Tuning an antibody Fv against a Paenibacillus regulator

The target is a putative transcriptional regulator from Paenibacillus, or possibly one domain of it.

Target sequence: MLIRSNLKKLIEPKGLSVRKVARDINYRLGSVQDMYNDQMERYPRELLTKLCVYLECNIGDLLVLDEEKTTEE

Starting heavy and light variable domains: VH: QVQLVQSGAEVKKPGSSVKVSCKASGGSFSNHATSWVRQAPGQGLEWMGGILPSNGTANYAQKFQGRVTITADESTSTAYMELSSLRSEDTAVYYCARKSDAIVVPNPLDVWGQGTMVTVSS VL: QSVLTQPPSVSGAPGQRVTISCTGGNSNIGNGASIHWYQQLPGAAPKLLIYGDDQRPSGVPDRFSGSQSGTSASLAITGLQADDEADYYCQSLDVDLAAKFFGGGTQLTVL

The two are predicted to dock like this:
């Protein structure tokens, strides 16, 4: 089981770019990109807070507990 | 198309409370934050606070912290704003507003209720 | 503190171009944070006019446009019409305060 970032699913269907999100929340682009790609091992509290406020969503919409890695390759 | 319908005008005495309702119809309710915005006569727009109904989390402008309570009832698709310890300066039109599903960028307010006039007089 | 400053009034003649400024600071507009614009006709609720700095909702004519540069955003209205006489507000989200902020409003008069 791993916690995964759901940021891609929240913004990609809306056509909202990572760069636009990073500018709108005033956060380092590289970190928002890592969040988008589900490549972040440690989640900064500030980034999570800003994303939930910005997207008007719950933390459980942004971070999900995934039971299994069935498509890991 | 989502529509917001607010409760009717109210006349209140100083020191009392008012609770304004905002019913959503024709669209989703729980996953869209509802904002409350007021406008005193001849004055500008002032954001008071908002709520995301799916988790019941409300946030408030610092000016209103401690006097305003914003709640939501998912079963009736209705948001509420309660303002306590009313003063004459609280005389204003109170709007609810939110994003519709037609706007994909978060945070703009493209759907507005009709407004509720609250008059505070002795 | 996210303060958005607008001129109290602007005016123009029919057919002219006018601009309405919305000045913030380095922590909001200066960092590229989005600005939304609202039109409020007399006696009406506000109407979203421009969102995400420069996007028009369906039904808003292209003579309304938005832009952002530095610590300031601008709403431009070309081909000014009598029906454009209204109050105009800019709005931002302050992510750190979890709060929305409106500018003070600009009254547009069409001469």
């Amino acid at each position: 089981m791993l916690i995964r970032s759901n940021l891609k699913k929240l913004i990609e269907p809306k056509g909202l770019s990572v760069r636009k999100v990073a500018r709108d929340i005033n956060y380092r682009l590289g970190s928002v990109q890592d969040m988008y790609n589900d490549q972040m091992e440690r989640y900064p509290r500030e980034l999570l807070t800003k994303l939930c406020v910005y997207l008007e969503c719950n933390i459980g919409d942004l971070l999900v507990l995934d039971e299994e890695k069935t498509t890991e390759e | 198309q989502v529509q917001l319908v607010q409760s009717g005008a109210e006349v209140k005495k100083p020191g009392s409370s008012v609770k304004v309702s905002c019913k959503a119809s024709g669209g989703s309710f729980s996953n869209h934050a509802t904002s409350w915005v007021r406008q005193a006569p001849g004055q500008g727009l002032e954001w008071m606070g908002g709520i995301l109904p799916s988790n019941g989390t409300a946030n408030y402008a610092q000016k209103f912290q401690g006097r305003v309570t914003i709640t939501a009832d998912e079963s009736t698709s209705t948001a509420y704003m309660e303002l306590s310890s009313l003063r004459s300066e609280d005389t204003a039109v109170y709007y609810c507003a939110r994003k519709s599903d037609a706007i994909v960028v978060p945070n703009p307010l493209d759907v507005w209720g009709q407004g509720t006039m609250v008059t505070v007089s002795s | 503190q996210s303060v958005l400053t607008q001129p109290p009034s602007v005016s123009g003649a029919p057919g002219q171009r006018v601009t309405i400024s919305c000045t913030g600071g380095n922590s909001n507009i200066g960092n590229g944070a989005s600005i939304h614009w609202y039109q409020q006709l007399p006696g009406a609720a506000p109407k979203l006019l421009i969102y995400g700095d420069d996007q028009r909702p369906s039904g808003v004519p292209d003579r309304f446009s938005g832009s952002q540069s530095g610590t300031s955003a601008s709403l431009a209205i070309t081909g000014l019409q009598a029906d454009d006489e209204a109050d105009y507000y800019c709005q931002s989200l302050d992510v750190d305060l979890a709060a929305k902020f409106f500018g003070g409003g600009t009254q547009l008069t069409v001469l």

Binder residues carry H: or L: and are numbered sequentially along each chain; unprefixed residues are the target's. All structures and outcomes come from computational prediction rather than measurement.

At the start, the heavy chain lies against the Glu56–Asn58 loop and reaches Lys14, Leu16, Tyr54 and Leu55 through CDR-H3. CDR-L3 covers Ile25, Val53 and Tyr54, forming salt bridges with Lys50 and Glu56. CDR-L1 and CDR-L2 make polar contacts between Lys20 and Asn26. Each design is compared with the parent sequence, the best so far.

1. Would you regret ordering L:L93G, L:V95I and L:A98W, all in CDR-L3? Result: Probably; predicted binding gets far worse. No reliable pose emerges. All three original residues lean on Val53, so removing one side chain while enlarging the others may spoil a close hydrophobic fit.

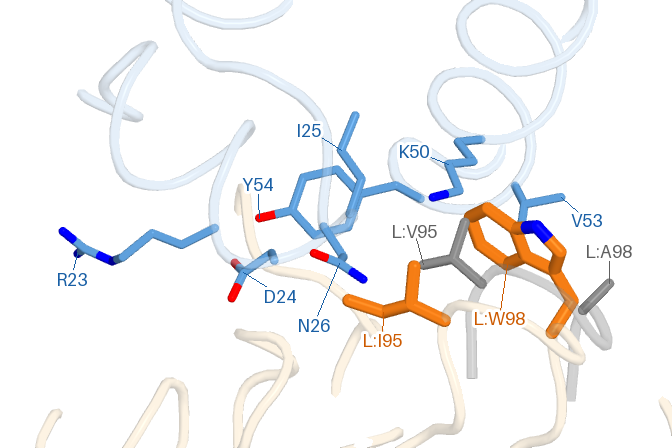
L:V95I and L:A98W laid onto the parent's pose near Ile25, Val53 and Tyr54, with old side chains gray, new ones orange and target residues blue. Dashes in these pictures mark polar contacts in a single prediction; the description keeps to bonds found in a majority of the models.

2. Do H:N55S in CDR-H2 and H:V104K and H:N107H in CDR-H3 make a weaker binder? Result: Yes, much weaker in the prediction. The complex cannot be placed with confidence. The asparagines hydrogen-bond to Asn58 and the Tyr54 backbone in the parent, and lysine at H:104 could repel Lys14.

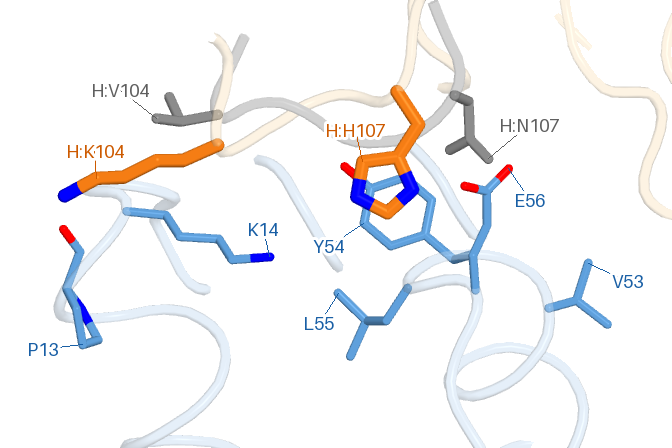
H:N107H and H:V104K laid onto the parent's pose near Lys14, Tyr54 and Glu56.

3. Are H:V104E, L:N31S (CDR-L1) and L:V95M predicted to strengthen or weaken binding? Result: To weaken it greatly. The pose is again uncertain. Glutamate might seem to suit Lys14, but this design also alters the hydrogen-bond partner of Asn26 and the valine against Ile25, Lys50 and Val53, so the cause is unclear.

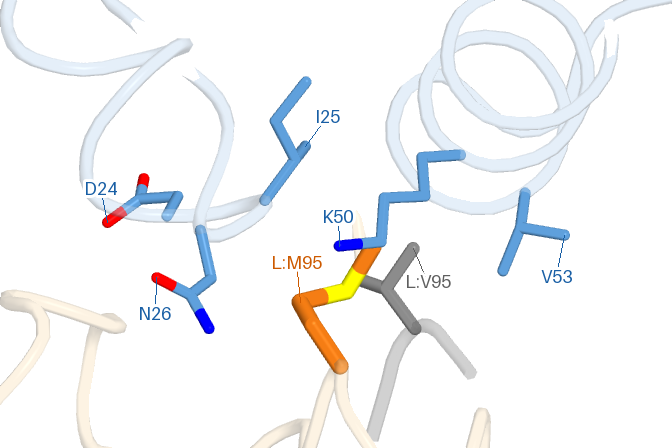
L:V95M near Ile25, Lys50 and Val53.

4. What happens to binding with H:T57I in CDR-H2 and L:G32I in CDR-L1? Result: It likely goes up, and this becomes the parent sequence. H:57 stays clear of the target and L:Ile32 only grazes Arg23. However, L:Asn31 now touches Arg23, L:Ala33 touches Asp24, and L:Ser34 hydrogen-bonds to Arg23, although L:Leu93 leaves Val53. Replacing flexible glycine may settle the loop.

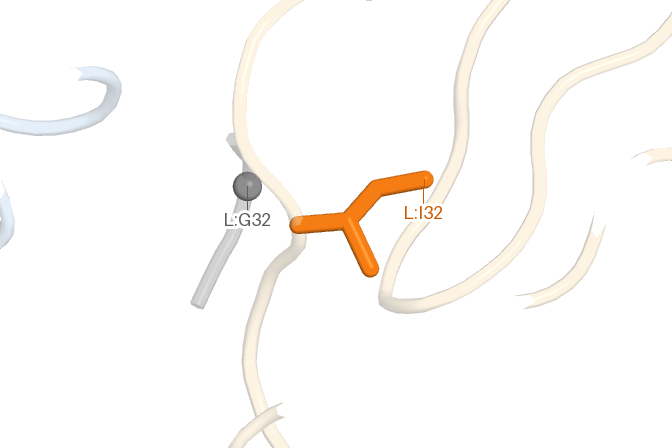
L:G32I, with no target residue close enough to draw.

5. Would you regret ordering H:A33Y (CDR-H1), H:V105E (CDR-H3) and L:I29N (CDR-L1)? Result: No, predicted binding improves, and all three carry forward. H:Tyr33 meets Glu56, as alanine did, while L:29 remains off the interface. H:105 trades a faint Leu16 contact for a salt bridge with Lys20, albeit near the like-charged Asp24. H:Asn107 gains a hydrogen bond to Glu56. Any of these might contribute.

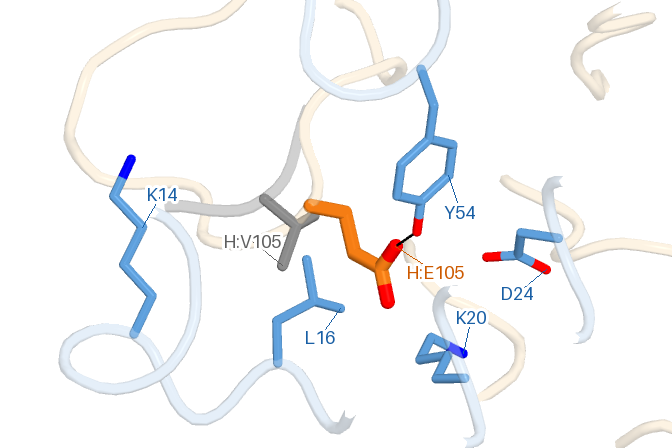
H:V105E near Leu16, Lys20 and Asp24.

6. Do H:N107D, L:I32T and L:V95H make a weaker binder? Result: Yes, far weaker by prediction. No trustworthy pose is found. Aspartate cannot donate asparagine's hydrogen bonds and could repel Glu56, while histidine may be too large and polar beside Ile25 and Val53.

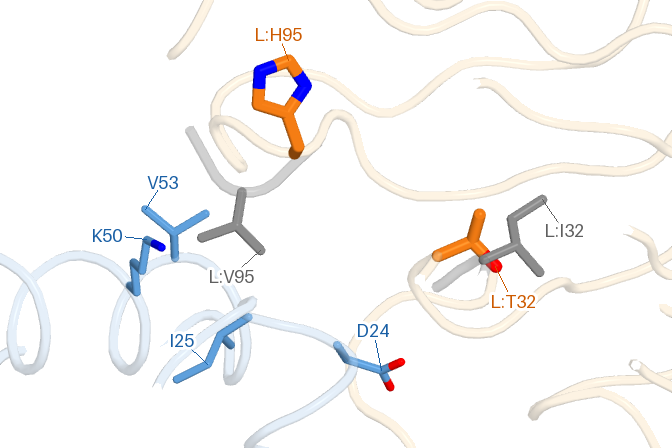
L:V95H and L:I32T laid onto the parent's pose near Asp24, Ile25 and Val53.

7. Are H:N31Y (CDR-H1), H:S54V (CDR-H2) and L:S34N (CDR-L1) predicted to strengthen or weaken binding? Result: To weaken it. H:Tyr31 finds no partner, and H:Val54 lacks the hydroxyl that bonded to Asn58. L:Asn34 still bonds to Lys20 but no longer to Asp24, and the L:Asp53–Lys20 salt bridge disappears. Small serines seem to suit both polar sites.

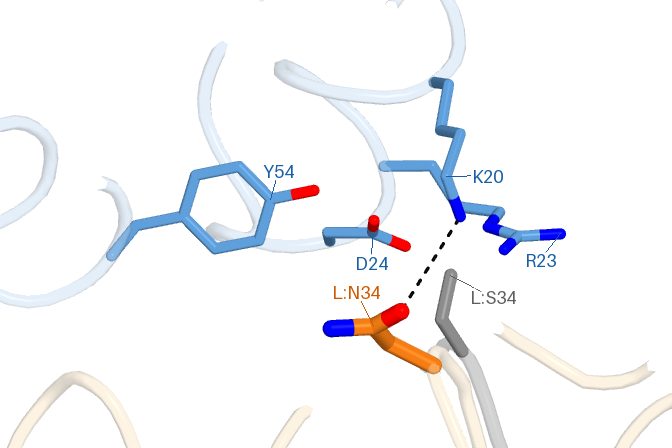
L:S34N near Lys20, Arg23 and Asp24.

8. What happens to binding with H:L52M (CDR-H2), L:I32E and L:D96Y (CDR-L3)? Result: It likely falls sharply. H:52 shifts from Cys57 to Glu56, and L:Tyr96 offers Lys50 a hydrogen bond in place of a salt bridge. New contacts from L:Glu32 to Arg23, and removal of the charge near Glu46, apparently do not compensate.

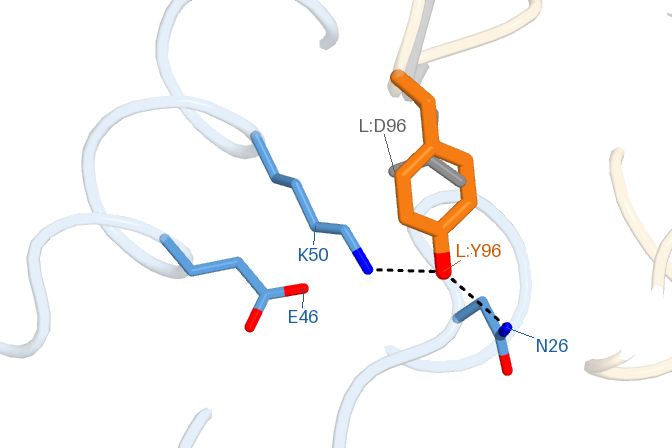
L:D96Y near Asn26, Glu46 and Lys50.

9. Would you regret ordering L:L93P and L:V95A? Result: Probably; predicted binding is much worse. The binder has no dependable placement. Both replacements shrink the hydrophobic surface facing Ile25, Val53 and Tyr54, and proline may also distort CDR-L3.

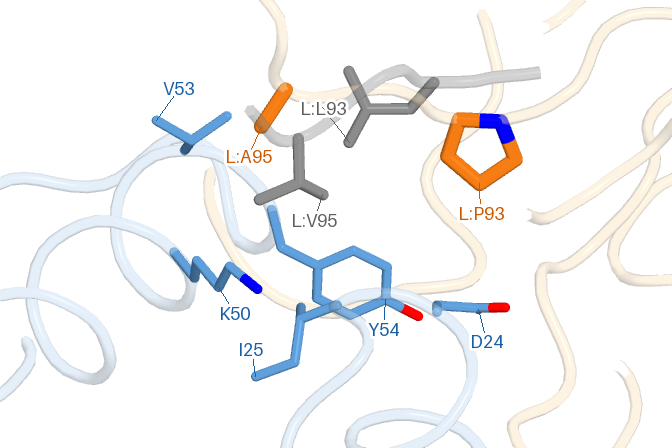
L:V95A and L:L93P laid onto the parent's pose near Ile25, Val53 and Tyr54.

10. Do H:N31F, L:N28D (CDR-L1) and L:V95L make a weaker binder? Result: Yes, the prediction is far weaker. The first two positions have no lasting target contact before or after. L:Leu95 keeps Ile25 and Val53 but swaps Lys50 for Tyr54, and neighboring L:Asp96 loses its salt bridge. Even a similar side chain may displace this loop.

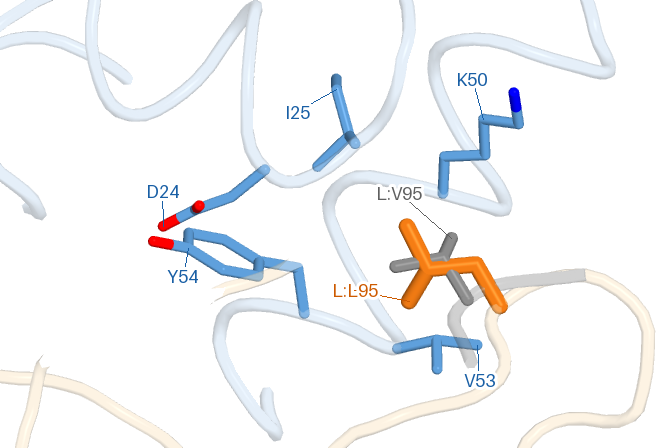
L:V95L near Ile25, Lys50, Val53 and Tyr54.

11. Are H:L52F, H:N107D and L:N28V predicted to strengthen or weaken binding? Result: To weaken it considerably. H:Phe52 spreads from Cys57 onto Glu56 and Asn58, and L:Val28 reaches Asn26. But H:Asp107 loses the hydrogen bonds to Tyr54 and Glu56 and leaves an acid near Glu56, which may outweigh the added packing.

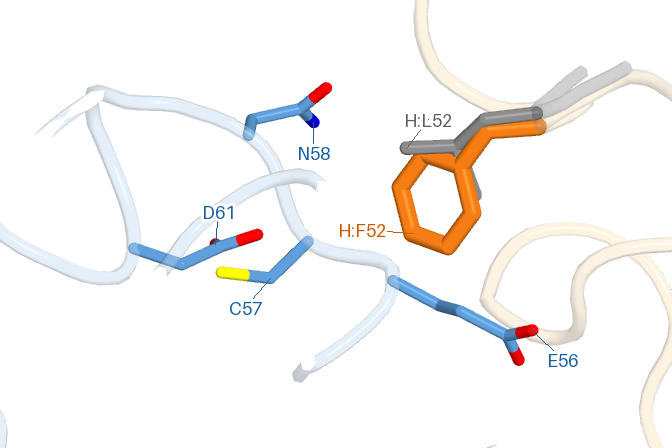
H:L52F near Glu56, Cys57 and Asn58.

12. What happens to binding with H:L52Q, H:N107E and L:L93D? Result: It likely drops a long way. No pose is convincing. The leucines against Cys57 and Tyr54 turn polar, and H:107 again carries an acid at the position facing Glu56. Each is a plausible liability.

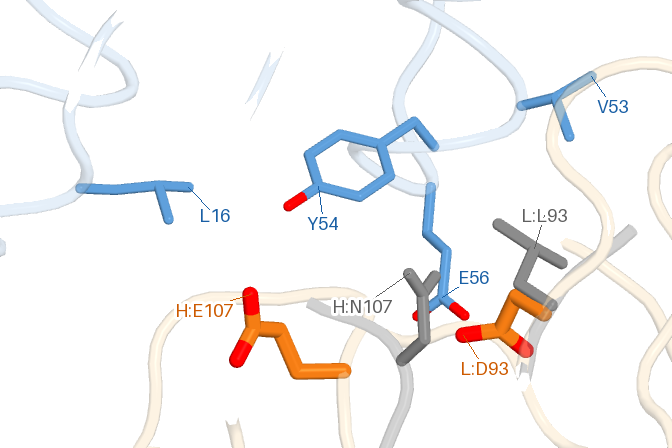
H:N107E and L:L93D laid onto the parent's pose near Val53, Tyr54 and Glu56.

13. Would you regret ordering H:V104L, H:E105V and H:L109F, all in CDR-H3? Result: Not really; predicted binding is about unchanged, and the parent sequence stays. H:Leu104 keeps the Lys14 contact and H:109 remains uninvolved. H:Val105 rests on Leu16 instead of pairing with Lys20, suggesting that this salt bridge is dispensable.

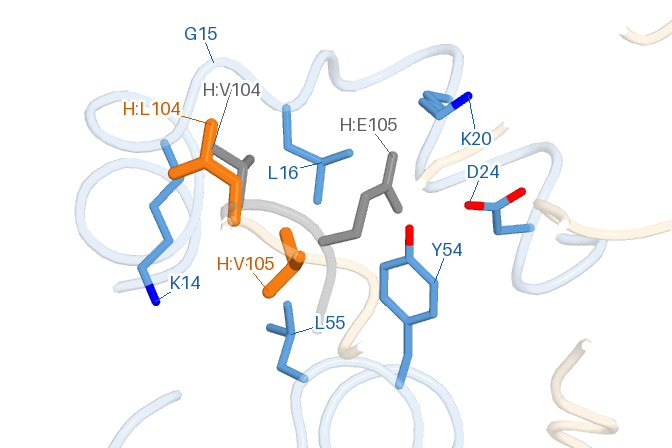
H:E105V and H:V104L near Lys14, Leu16 and Lys20.

14. Do H:V104P, H:N107G and L:I35V (CDR-L1) make a weaker binder? Result: No, a stronger one in the prediction, and it becomes the parent sequence. H:Pro104 retains Lys14, L:35 stays off the target, and H:Gly107 gives up asparagine's hydrogen bonds. H:Glu105 moves from Lys20 to Leu16, while H:Pro106 gains Lys14 and Glu56. Proline's rigidity and glycine's freedom may together seat CDR-H3 better.

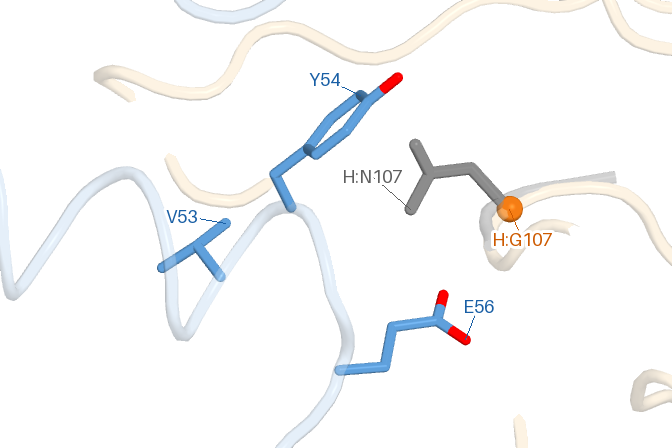
H:N107G near Val53, Tyr54 and Glu56.

15. Are H:E105S, H:G107N and L:I32L predicted to strengthen or weaken binding? Result: Neither; it stays about the same, and the parent sequence is kept. H:Asn107 recovers its hydrogen bonds, but H:Ser105 only brushes Leu16, and H:Pro106 exchanges Lys14 and Glu56 for Leu16 and Tyr54. L:32 still skims Arg23. Gains and losses may cancel.

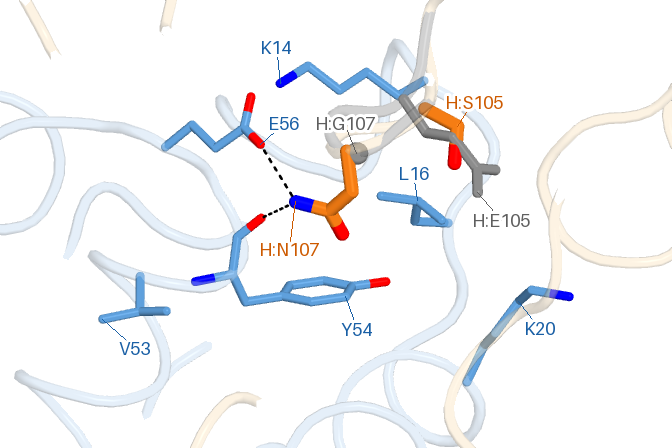
H:G107N and H:E105S near Leu16, Tyr54 and Glu56.

16. What happens to binding with L:I32G, L:A33E (CDR-L1) and L:V95I? Result: It likely goes down. L:Ile95 adds Tyr54 to valine's contacts, L:Gly32 bonds to Arg23 through its backbone, and L:Glu33 hardly engages. Lys20 loses L:Gly52 and L:Asp53 and pairs with H:Glu105 instead, possibly a poor exchange.

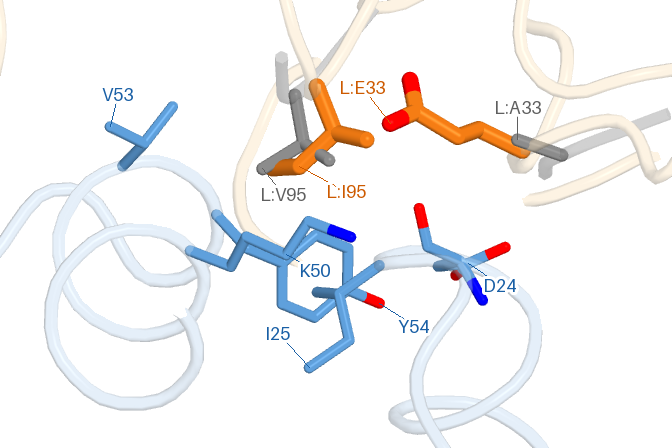
L:V95I and L:A33E near Asp24, Ile25, Val53 and Tyr54.

17. Would you regret ordering H:P106Y (CDR-H3), L:A33P and L:D53N (CDR-L2)? Result: Probably; predicted binding worsens. H:Tyr106 adds Leu16 and a hydrogen bond to the Leu10 backbone, while L:33 remains peripheral. Neutral L:Asn53 forfeits the salt bridges to Lys20 and Arg23, which may cost more than the tyrosine gains.

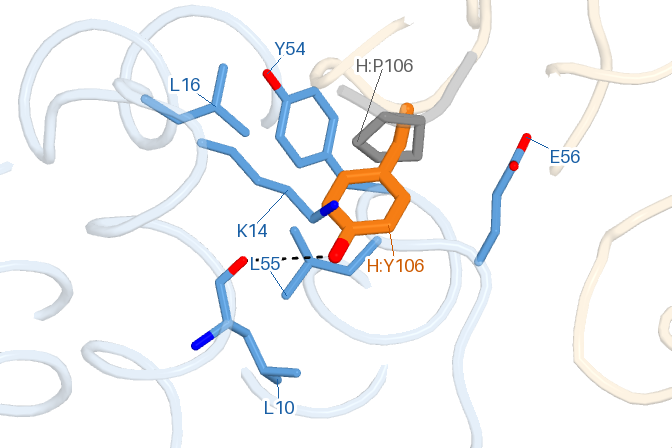
H:P106Y near Leu10, Lys14, Leu16 and Glu56.

18. Do L:D53W and L:V95K make a weaker binder? Result: Yes, a far weaker one is predicted. L:Trp53 lies against Lys20 and Arg23 but cannot balance their charge. L:Lys95 loses valine's hold on Ile25, Lys50 and Val53, perhaps because a positive side chain suits neither the hydrophobic patch nor Lys50.

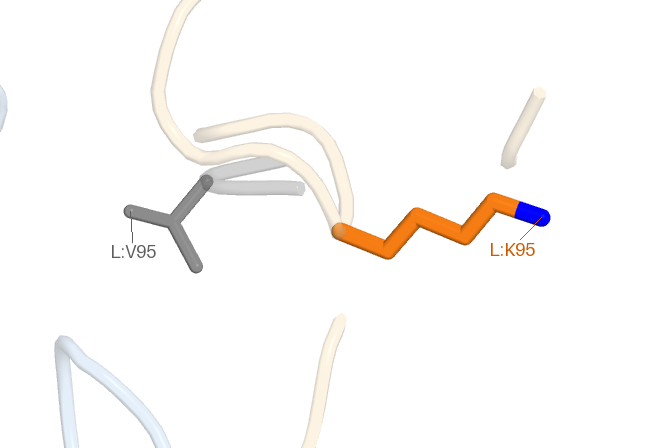
L:V95K, with the old binder laid onto the new pose and no target residue close enough to draw.

Design 14 is the overall best, with a confidently modelled interface and far better predicted binding than the start. It carries H:A33Y, H:T57I, H:V104P, H:V105E, H:N107G, L:I29N, L:G32I and L:I35V.

Final sequences: VH: QVQLVQSGAEVKKPGSSVKVSCKASGGSFSNHYTSWVRQAPGQGLEWMGGILPSNGIANYAQKFQGRVTITADESTSTAYMELSSLRSEDTAVYYCARKSDAIPEPGPLDVWGQGTMVTVSS VL: QSVLTQPPSVSGAPGQRVTISCTGGNSNNGNIASVHWYQQLPGAAPKLLIYGDDQRPSGVPDRFSGSQSGTSASLAITGLQADDEADYYCQSLDVDLAAKFFGGGTQLTVL

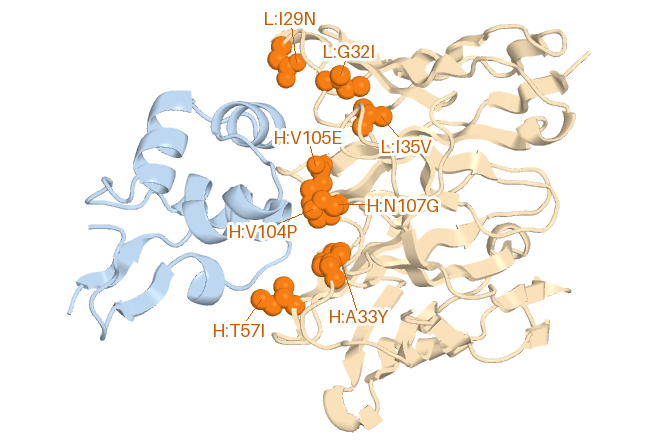
The final complex, with the target pale blue, the binder pale orange and side chains that differ from the start as orange spheres.

What does this target want? Replacements always came in groups, so individual preferences are inferred. The predictions favor a closely fitted hydrophobic CDR-L3 over Ile25, Val53 and Tyr54, with L:Leu93, L:Val95 and L:Ala98. Around it they favor complementary charges: L:Asp53 for Lys20 and Arg23, L:Asp96 for Lys50, and the never-varied L:Lys100 for Glu56. Small polar residues suit the hydrogen-bonding sites, with L:Ser34 at Lys20, Arg23 and Asp24, and H:Ser54 and H:Asn55 at Asn58.

Elsewhere, the best model places H:Tyr33 against Glu56, H:Leu52 against Cys57, and prolines at H:104 and H:106 against Lys14, with glycine or asparagine workable at H:107. The predictions argue against acids at H:107, charges at H:104, and giving up the aspartate at L:53 or L:96. They also discourage altering L:93 or L:95: every design that does so is predicted to bind worse, even with a conservative replacement.